Engineer: The target is a quercetin dioxygenase-like cupin family protein from Actinopolymorpha, possibly just one domain of it.

Target sequence: MSEASTHDVVFGKVTESFGVQPEIAVAAMPDDERLWVEQENGVFFRPLLFNTVVGQWCNLLRVTRSGVVSRHRHPAAVFGYVIRGKWHYYEHDWVAEAGHFVFEPPGEIHTLAVPPDCEDMVTFFNITGAMIYLDEDGHQIGYEDVWTKIELCRAHYEKVGLGADYVDQFIR

Starting minibinder: SKEEQRENIIRRYKLVYKYNLKLYDEAREIYIQKVEESGGKAAKALEKFEKKMDKNLKDDKKYYLRQLEKLD

Folding the sequences together gives this model.
Amino acid sequence: MSEASTHDVVFGKVTESFGVQPEIAVAAMPDDERLWVEQENGVFFRPLLFNTVVGQWCNLLRVTRSGVVSRHRHPAAVFGYVIRGKWHYYEHDWVAEAGHFVFEPPGEIHTLAVPPDCEDMVTFFNITGAMIYLDEDGHQIGYEDVWTKIELCRAHYEKVGLGADYVDQFIR
Amino acid sequence: SKEEQRENIIRRYKLVYKYNLKLYDEAREIYIQKVEESGGKAAKALEKFEKKMDKNLKDDKKYYLRQLEKLD
């Protein structure tokens, strides 16, 4: 670009956008129970976005039992918003409750738990990169990324009669 | 491999068991304190809590045994 001033840039026009992926607007809390995909004992997710260009996914996480959900590390930041119920990390002294926003910096090891007086928790999570699941000694015992989550959805939606391609509406 | 998958299921169960015992022990302390503060009136709540936690531990074991059976 030539020496266009800051003044010229600020007053420029934006009239069209090209190459923009389709938007998603859905009722996050589904009416159809079949949309919930089991990932662990009493732990389910409902997909909202699988962004394969970035390696990012958004889902609701629903936990229907008290107890530890997982121990894991995030290579990238995680953002959460609690819709109902509550949960905490064993490594911290705060509790995430309905209406709370949570920012999880990259690199920490977290042991997520739903306390014994809660048996119904739903949280929105935006996750980039991966979930690296760990045992108590730090050995990797599992791994998830946008691709493994899509595969879980395909298997589940085929099994429950929605069809393996049902997840495609959330893939970008 | 199936051997790696089996080992990972076992390690996950051990993790869940160990941390659930810690979680339940911490919660039990709260219930015990309530029993002491109420002069014993809250004893029924403690009993219900302990039964619920015992059931959860059994259900966890059953879940992970089923995951192992699915590999076979």
């Amino acid at each position: 670009m030539s020496e266009a001033s800051t003044h010229d840039v600020v007053f420029g026009k934006v009239t069209e956008s090209f190459g923009v992926q389709p938007e998603i607007a859905v009722a996050a809390m589904p009416d159809d129970e079949r949309l919930w995909v089991e990932q662990e004992n009493g732990v389910f997710f409902r997909p909202l976005l699988f962004n394969t260009v970035v390696g990012q996914w958004c889902n609701l996480l629903r936990v229907t039992r008290s107890g530890v959900v997982s121990r894991h590390r995030h290579p990238a930041a995680v953002f959460g918003y609690v819709i109902r119920g509550k949960w905490h990390y064993y490594e911290h002294d705060w509790v995430a409750e309905a209406g709370h926003f949570v920012f999880e910096p990259p690199g920490e090891i977290h042991t997520l738990a739903v306390p014994p007086d809660c048996e119904d928790m739903v949280t929105f999570f935006n996750i980039t990169g991966a979930m690296i699941y760990l045992d108590e000694d730090g050995h990797q015992i599992g791994y998830e990324d946008v691709w493994t989550k899509i595969e879980l959805c395909r298997a589940h939606y085929e099994k429950v009669g929605l069809g393996a391609d049902y997840v495609d509406q959330f893939i970008r | 491999s199936k051997e790696e998958q089996r080992e990972n299921i076992i390690r996950r169960y051990k993790l869940v068991y160990k941390y659930n015992l810690k979680l339940y022990d911490e919660a039990r302390e709260i219930y015990i304190q309530k029993v002491e503060e109420s002069g014993g009136k809250a004893a029924k709540a403690l009993e219900k809590f302990e039964k619920k936690m015992d059931k959860n531990l059994k259900d966890d074991k059953k879940y992970y045994l089923r995951q192992l059976e699915k590999l076979d």

Analyst: Every structure and binding effect here is a model's prediction, presumably a reasonable guess, and none is measured.

Engineer: The first variant combines Y19I, K22I, L23N and D59W. In binder helix 1, Y19 lies against target V68, Y90 and T111 and hydrogen-bonds to R71, K22 meets Y90, and L23 covers G67 and P116. Binder D59, in helix 2, grazes target N41.

Analyst: The modelled interaction gets much weaker, with no reliable placement for the binder. Shrinking Y19 and making L23 polar may strip away central packing, but the four effects can't be separated.

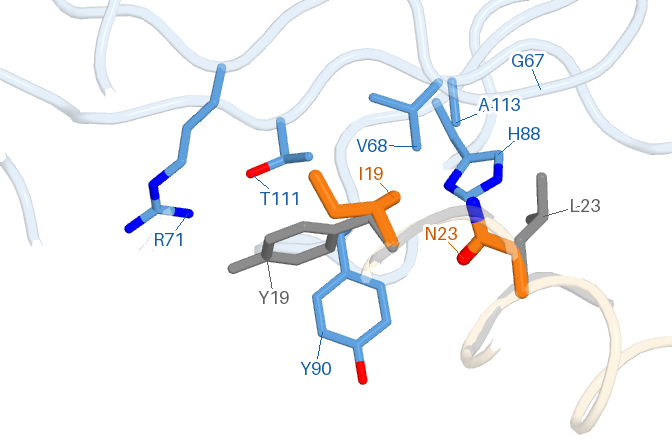
Y19I and L23N overlaid on the parent's pose near target V68, R71 and Y90, with old side chains gray, new ones orange and target residues blue. Only one of the repeated predictions is pictured each time, with dashes for its possible hydrogen bonds; the text follows the consensus of the predictions, so the two can differ.

Engineer: What about L15F? This helix 1 leucine rests against target R71, D135 and E136.

Analyst: Predicted affinity falls. The ring reaches target V68, S70, R71 and T111, leaving the acidic pair, and binder Y19 loses its hydrogen bond to R71. The extra bulk probably disturbs that arrangement.

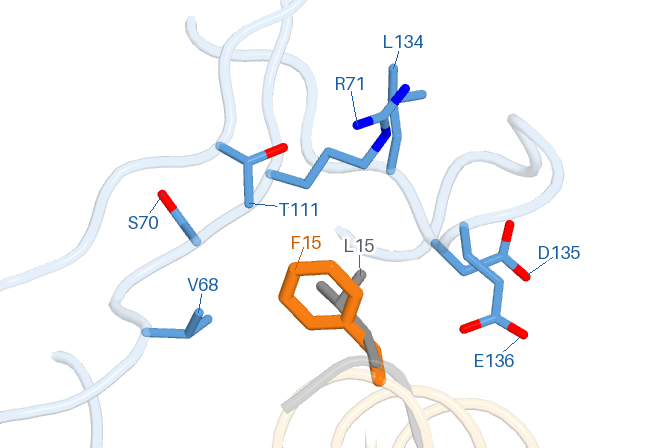
L15F among target V68, R71, T111, D135 and E136.

Engineer: And E26S, where the helix 1 glutamate only brushes target Y90?

Analyst: Predicted binding is about the same. Serine makes no lasting contact, so the original touch seems dispensable. The parent sequence stays.

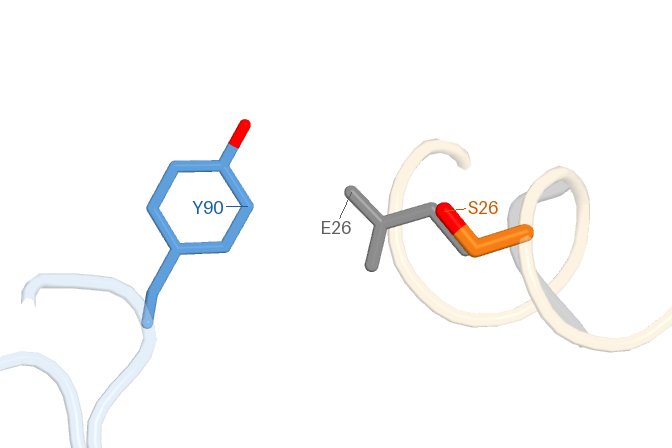
E26S beside target Y90.

Engineer: Next come L15Q, A27I, F49I and K52S. Binder L15 meets target R71, D135 and E136, while binder A27 and F49 flank target P116. Binder K52 hydrogen-bonds to that proline's backbone and forms a salt bridge with E119.

Analyst: This variant is far less likely to bind, by the model, and has no dependable pose. Two separate patches change, so either or both could be responsible.

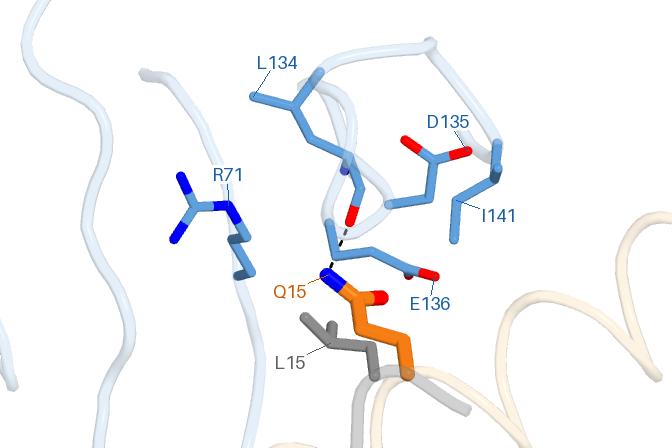
L15Q near target R71, D135 and E136.

Engineer: How does L15K do alone, replacing the leucine beside target R71, D135 and E136?

Analyst: It is predicted to weaken binding sharply, leaving the binder's position uncertain. Despite the nearby acids, lysine may put a charge too close to target R71 while giving up leucine's compact, nonpolar fit.

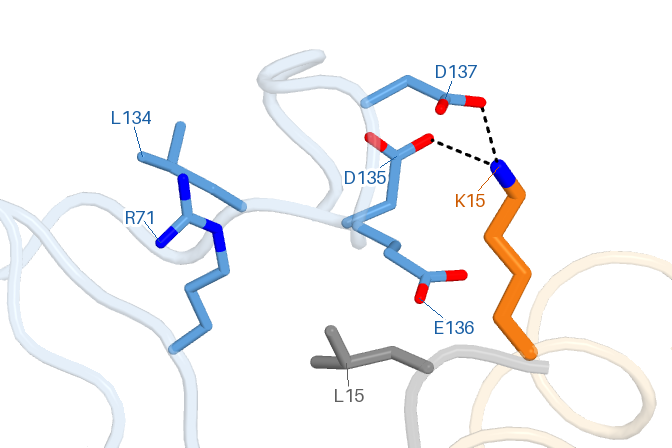
L15K near target R71, D135 and E136.

Engineer: Consider N8V, R11N, Y19S and K52Q. Binder N8 and R11 touch target I141, and R11 also bonds to D135 and H139. Binder Y19 spans target V68, R71, Y90 and T111, and binder K52 engages P116 and E119.

Analyst: That is a much poorer predicted binder, with no convincing docking. Losing the tyrosine ring or the arginine's bonds could matter, though no mutation is isolated.

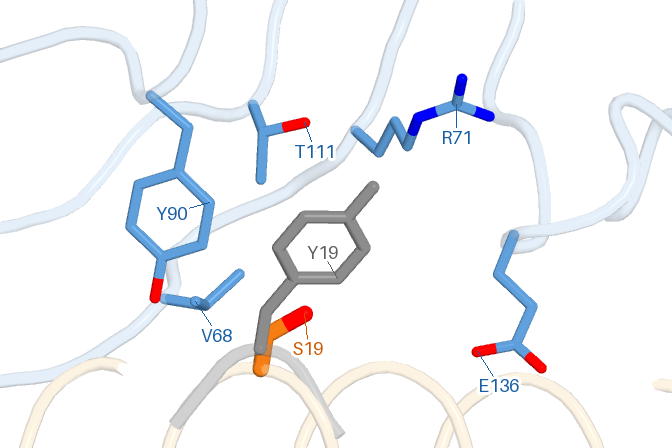
Y19S near target V68, R71, Y90 and T111.

Engineer: What does A27Y do? The alanine, in helix 1, sits against target P116.

Analyst: Predicted affinity hardly moves. Tyrosine touches both target P115 and P116. Aromatic rings often suit prolines, but this added contact brings no evident gain and isn't kept.

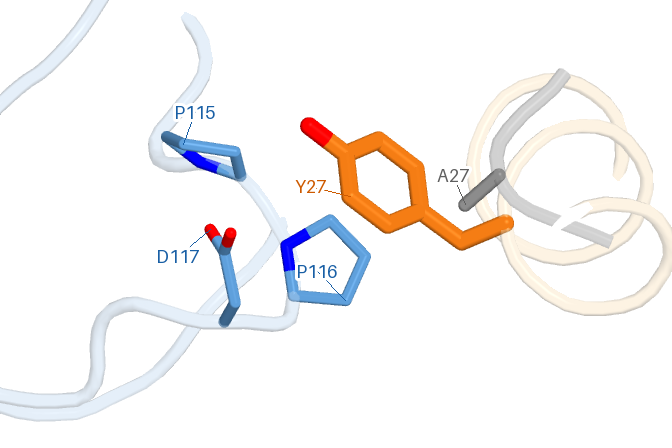
A27Y beside target P115 and P116.

Engineer: And K22W, at the helix 1 lysine that leans on target Y90?

Analyst: The modelled interaction is essentially unchanged. Tryptophan finds no stable partner, suggesting that this contact contributes little. The parent sequence keeps lysine.

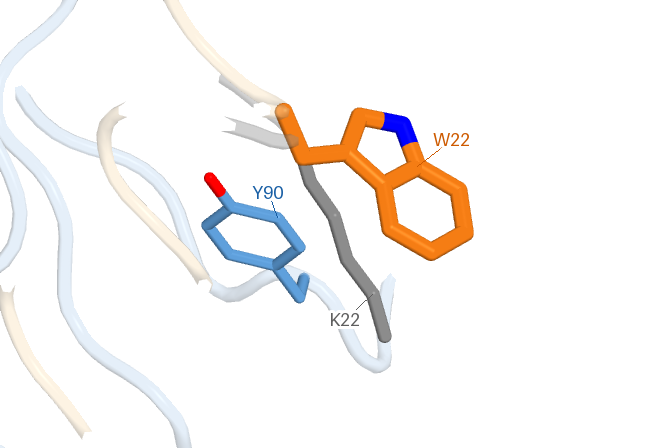
K22W beside target Y90.

Engineer: In helix 2, N56 hydrogen-bonds to target S66 and makes a backbone hydrogen bond with R65. What happens with N56S?

Analyst: The modelled interaction gets weaker. Serine holds no steady contact, and binder D60 loses its salt bridge to target R65. The shorter side chain probably can't reach this loop.

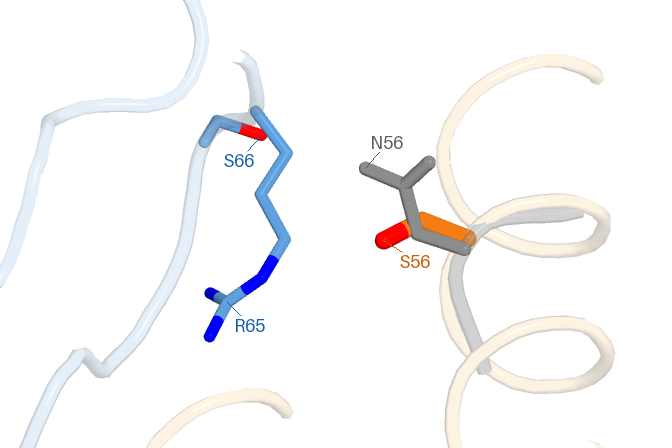
N56S near target R65 and S66.

Engineer: K18Y replaces a helix 1 lysine that lies along target E136 and forms a salt bridge with it.

Analyst: Binding is predicted to stay level. Tyrosine still rests on E136, and binder E26 gains a hydrogen bond to target Y90. The salt bridge appears replaceable, but the mutation isn't carried forward.

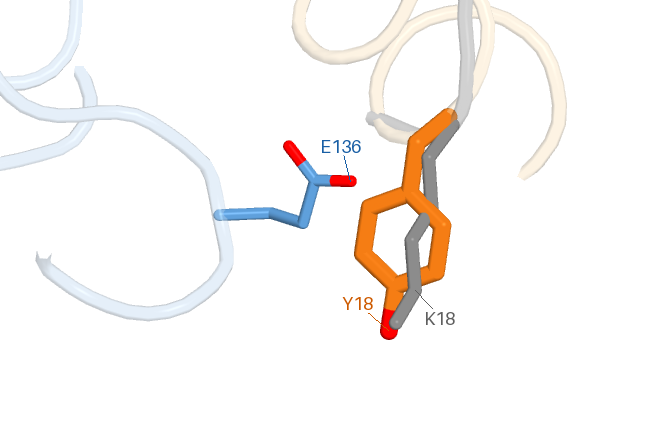
K18Y beside target E136.

Engineer: What about L23M, at the helix 1 leucine over target G67 and P116?

Analyst: Predicted affinity rises, and this becomes the parent sequence. Methionine keeps both contacts and adds target Y90. Binder N20 now meets G67, although binder F49 and M53 leave P116. A longer, flexible, nonpolar chain probably spans this patch better.

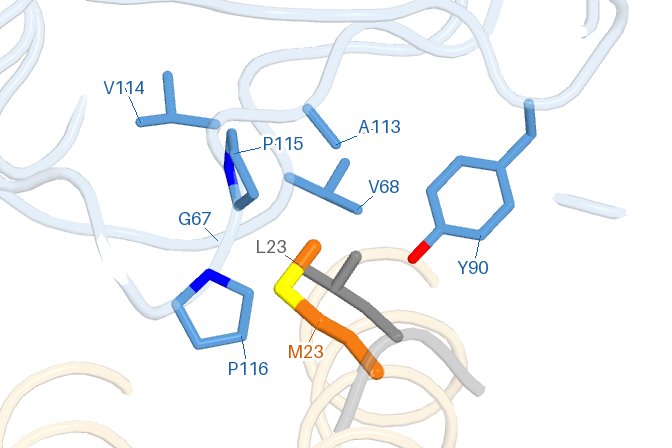
L23M among target G67, Y90 and P116.

Engineer: Then Y63W, where the helix 2 tyrosine lies against target E40 and N41?

Analyst: The variant is about as likely to bind as its parent, by the model. Tryptophan retains both neighbours and reaches target E38 with a hydrogen bond. The contacts don't explain why that fails to help, and tyrosine stays.

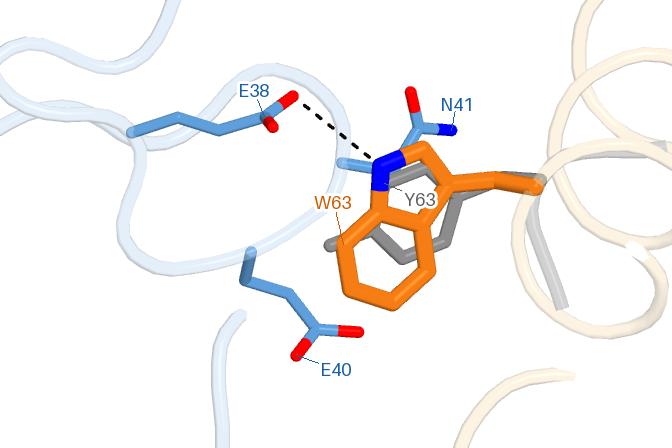
Y63W beside target E38, E40 and N41.

Engineer: Now take R11L, R12H, L15H and K52F. In this parent, both binder arginines touch target I141, and R11 pairs with D135. Binder L15 meets target R71 and E136, and binder K52 pairs with E119.

Analyst: Predicted affinity drops steeply, and no trustworthy complex emerges. Three positive charges disappear opposite an acidic surface, and the sensitive L15 changes too, so the cause is unresolved.

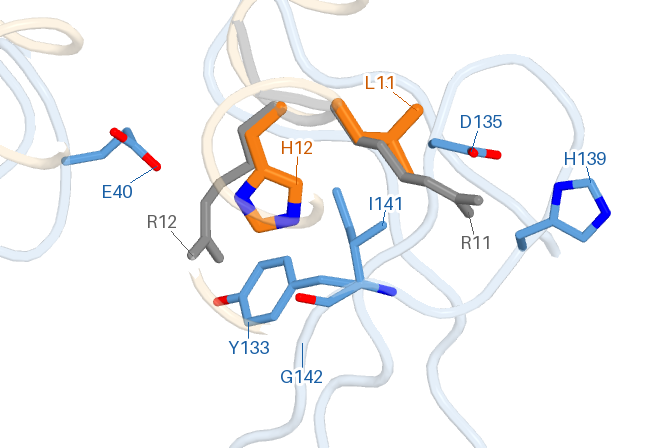
R12H and R11L overlaid on the parent's pose near target E40, D135, H139 and I141.

Engineer: Another combination is R12K, V16I, K52Q and Y63W. Binder R12 touches target I141 and binder V16 skims V68. Binder K52 forms its salt bridge with target E119, and binder Y63 meets E40 and N41.

Analyst: This is a better predicted binder, and all four mutations enter the parent sequence. K12 keeps target I141 and adds a salt bridge to E40, while I16 lightly touches E40, V68 and V69. Q52 stays against E119 without the charge pair, and W63 again bonds to E38. Y63W alone is neutral, so the gain probably needs at least one of the others.

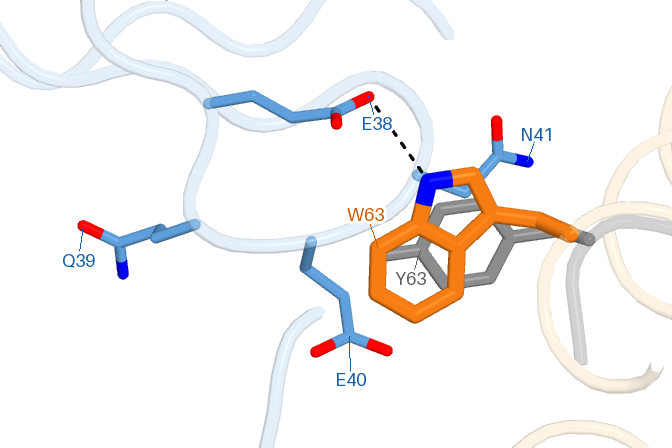
Y63W near target E38, Q39, E40 and N41.

Engineer: What of D60N? This helix 2 aspartate hydrogen-bonds to target N41 and forms a salt bridge with R65.

Analyst: The modelled interaction gets stronger, so N60 joins the parent sequence. The N41 bond survives, the salt bridge goes, and binder Y24 gains a hydrogen bond to target S66. Removing a negative charge near target E40 may outweigh the lost pairing.

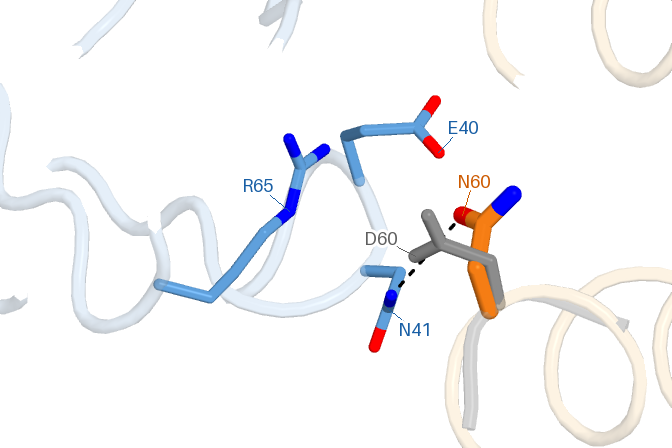
D60N near target E40, N41 and R65.

Engineer: And R11I, where the helix 1 arginine touches target I141 and pairs with D135?

Analyst: There is no clear change in predicted affinity, so arginine stays. Isoleucine keeps only I141, and binder K18 loses its packing with target E136. Binder L15, M23 and Y24 pick up target D135, P115 and P116 respectively, which may compensate.

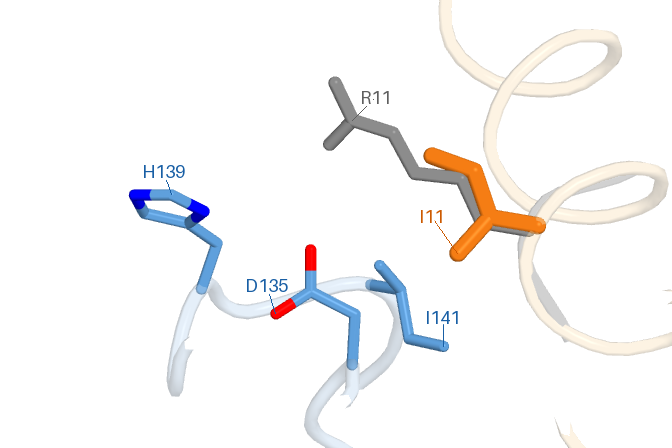
R11I near target D135, H139 and I141.

Engineer: How about M23T? The methionine spans target G67, Y90 and P116.

Analyst: It is predicted to weaken binding. Threonine hydrogen-bonds to Y90 and still touches P116 but loses G67, while binder I16 settles against target V68. A short polar group apparently can't replace methionine's coverage.

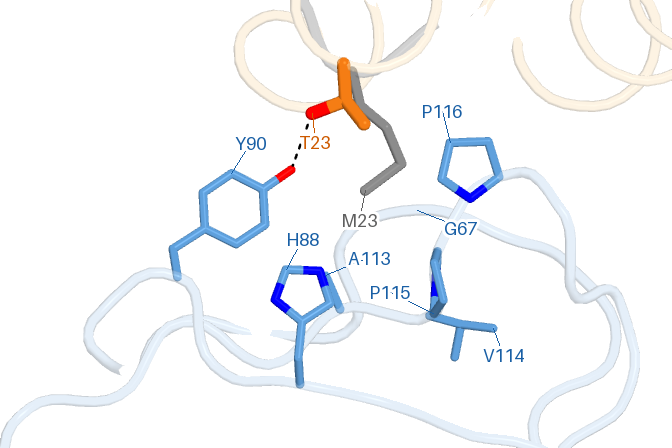
M23T among target G67, Y90 and P116.

Engineer: Which design comes out best overall?

Analyst: The one carrying R12K, V16I, L23M, K52Q, D60N and Y63W. It is a far better predicted binder than the start, with a confidently modelled interface.

Final sequence: SKEEQRENIIRKYKLIYKYNLKMYDEAREIYIQKVEESGGKAAKALEKFEKQMDKNLKDNKKWYLRQLEKLD

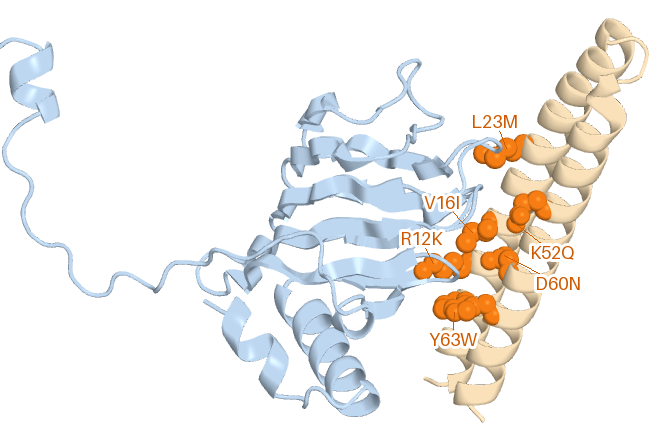
The final complex, with the target pale blue, the binder pale orange and side chains that differ from the start as orange spheres.

Engineer: So what does this target want from a binder?

Analyst: In helix 1, the predictions favor leucine at 15 against target R71 and E136, and methionine at 23 across G67, Y90 and P116. Between them, binder Y19 covers target V68, Y90 and T111. Its ring looks worth keeping, although it only ever changes alongside other mutations.

In helix 2, they favor neutral amides: asparagine at 56 for target S66 and at 60 for N41. Binder K12, W63 and Y64 surround target E40, though their individual benefits are unproven. Binder positions 11, 18, 22, 26 and 27 each tolerate the single mutation tried, so an extra contact or salt bridge doesn't guarantee higher predicted affinity.

The predictions argue against an aromatic ring or positive charge at 15, a short polar residue at 23, a shortened side chain at 56, and a negative charge at 60.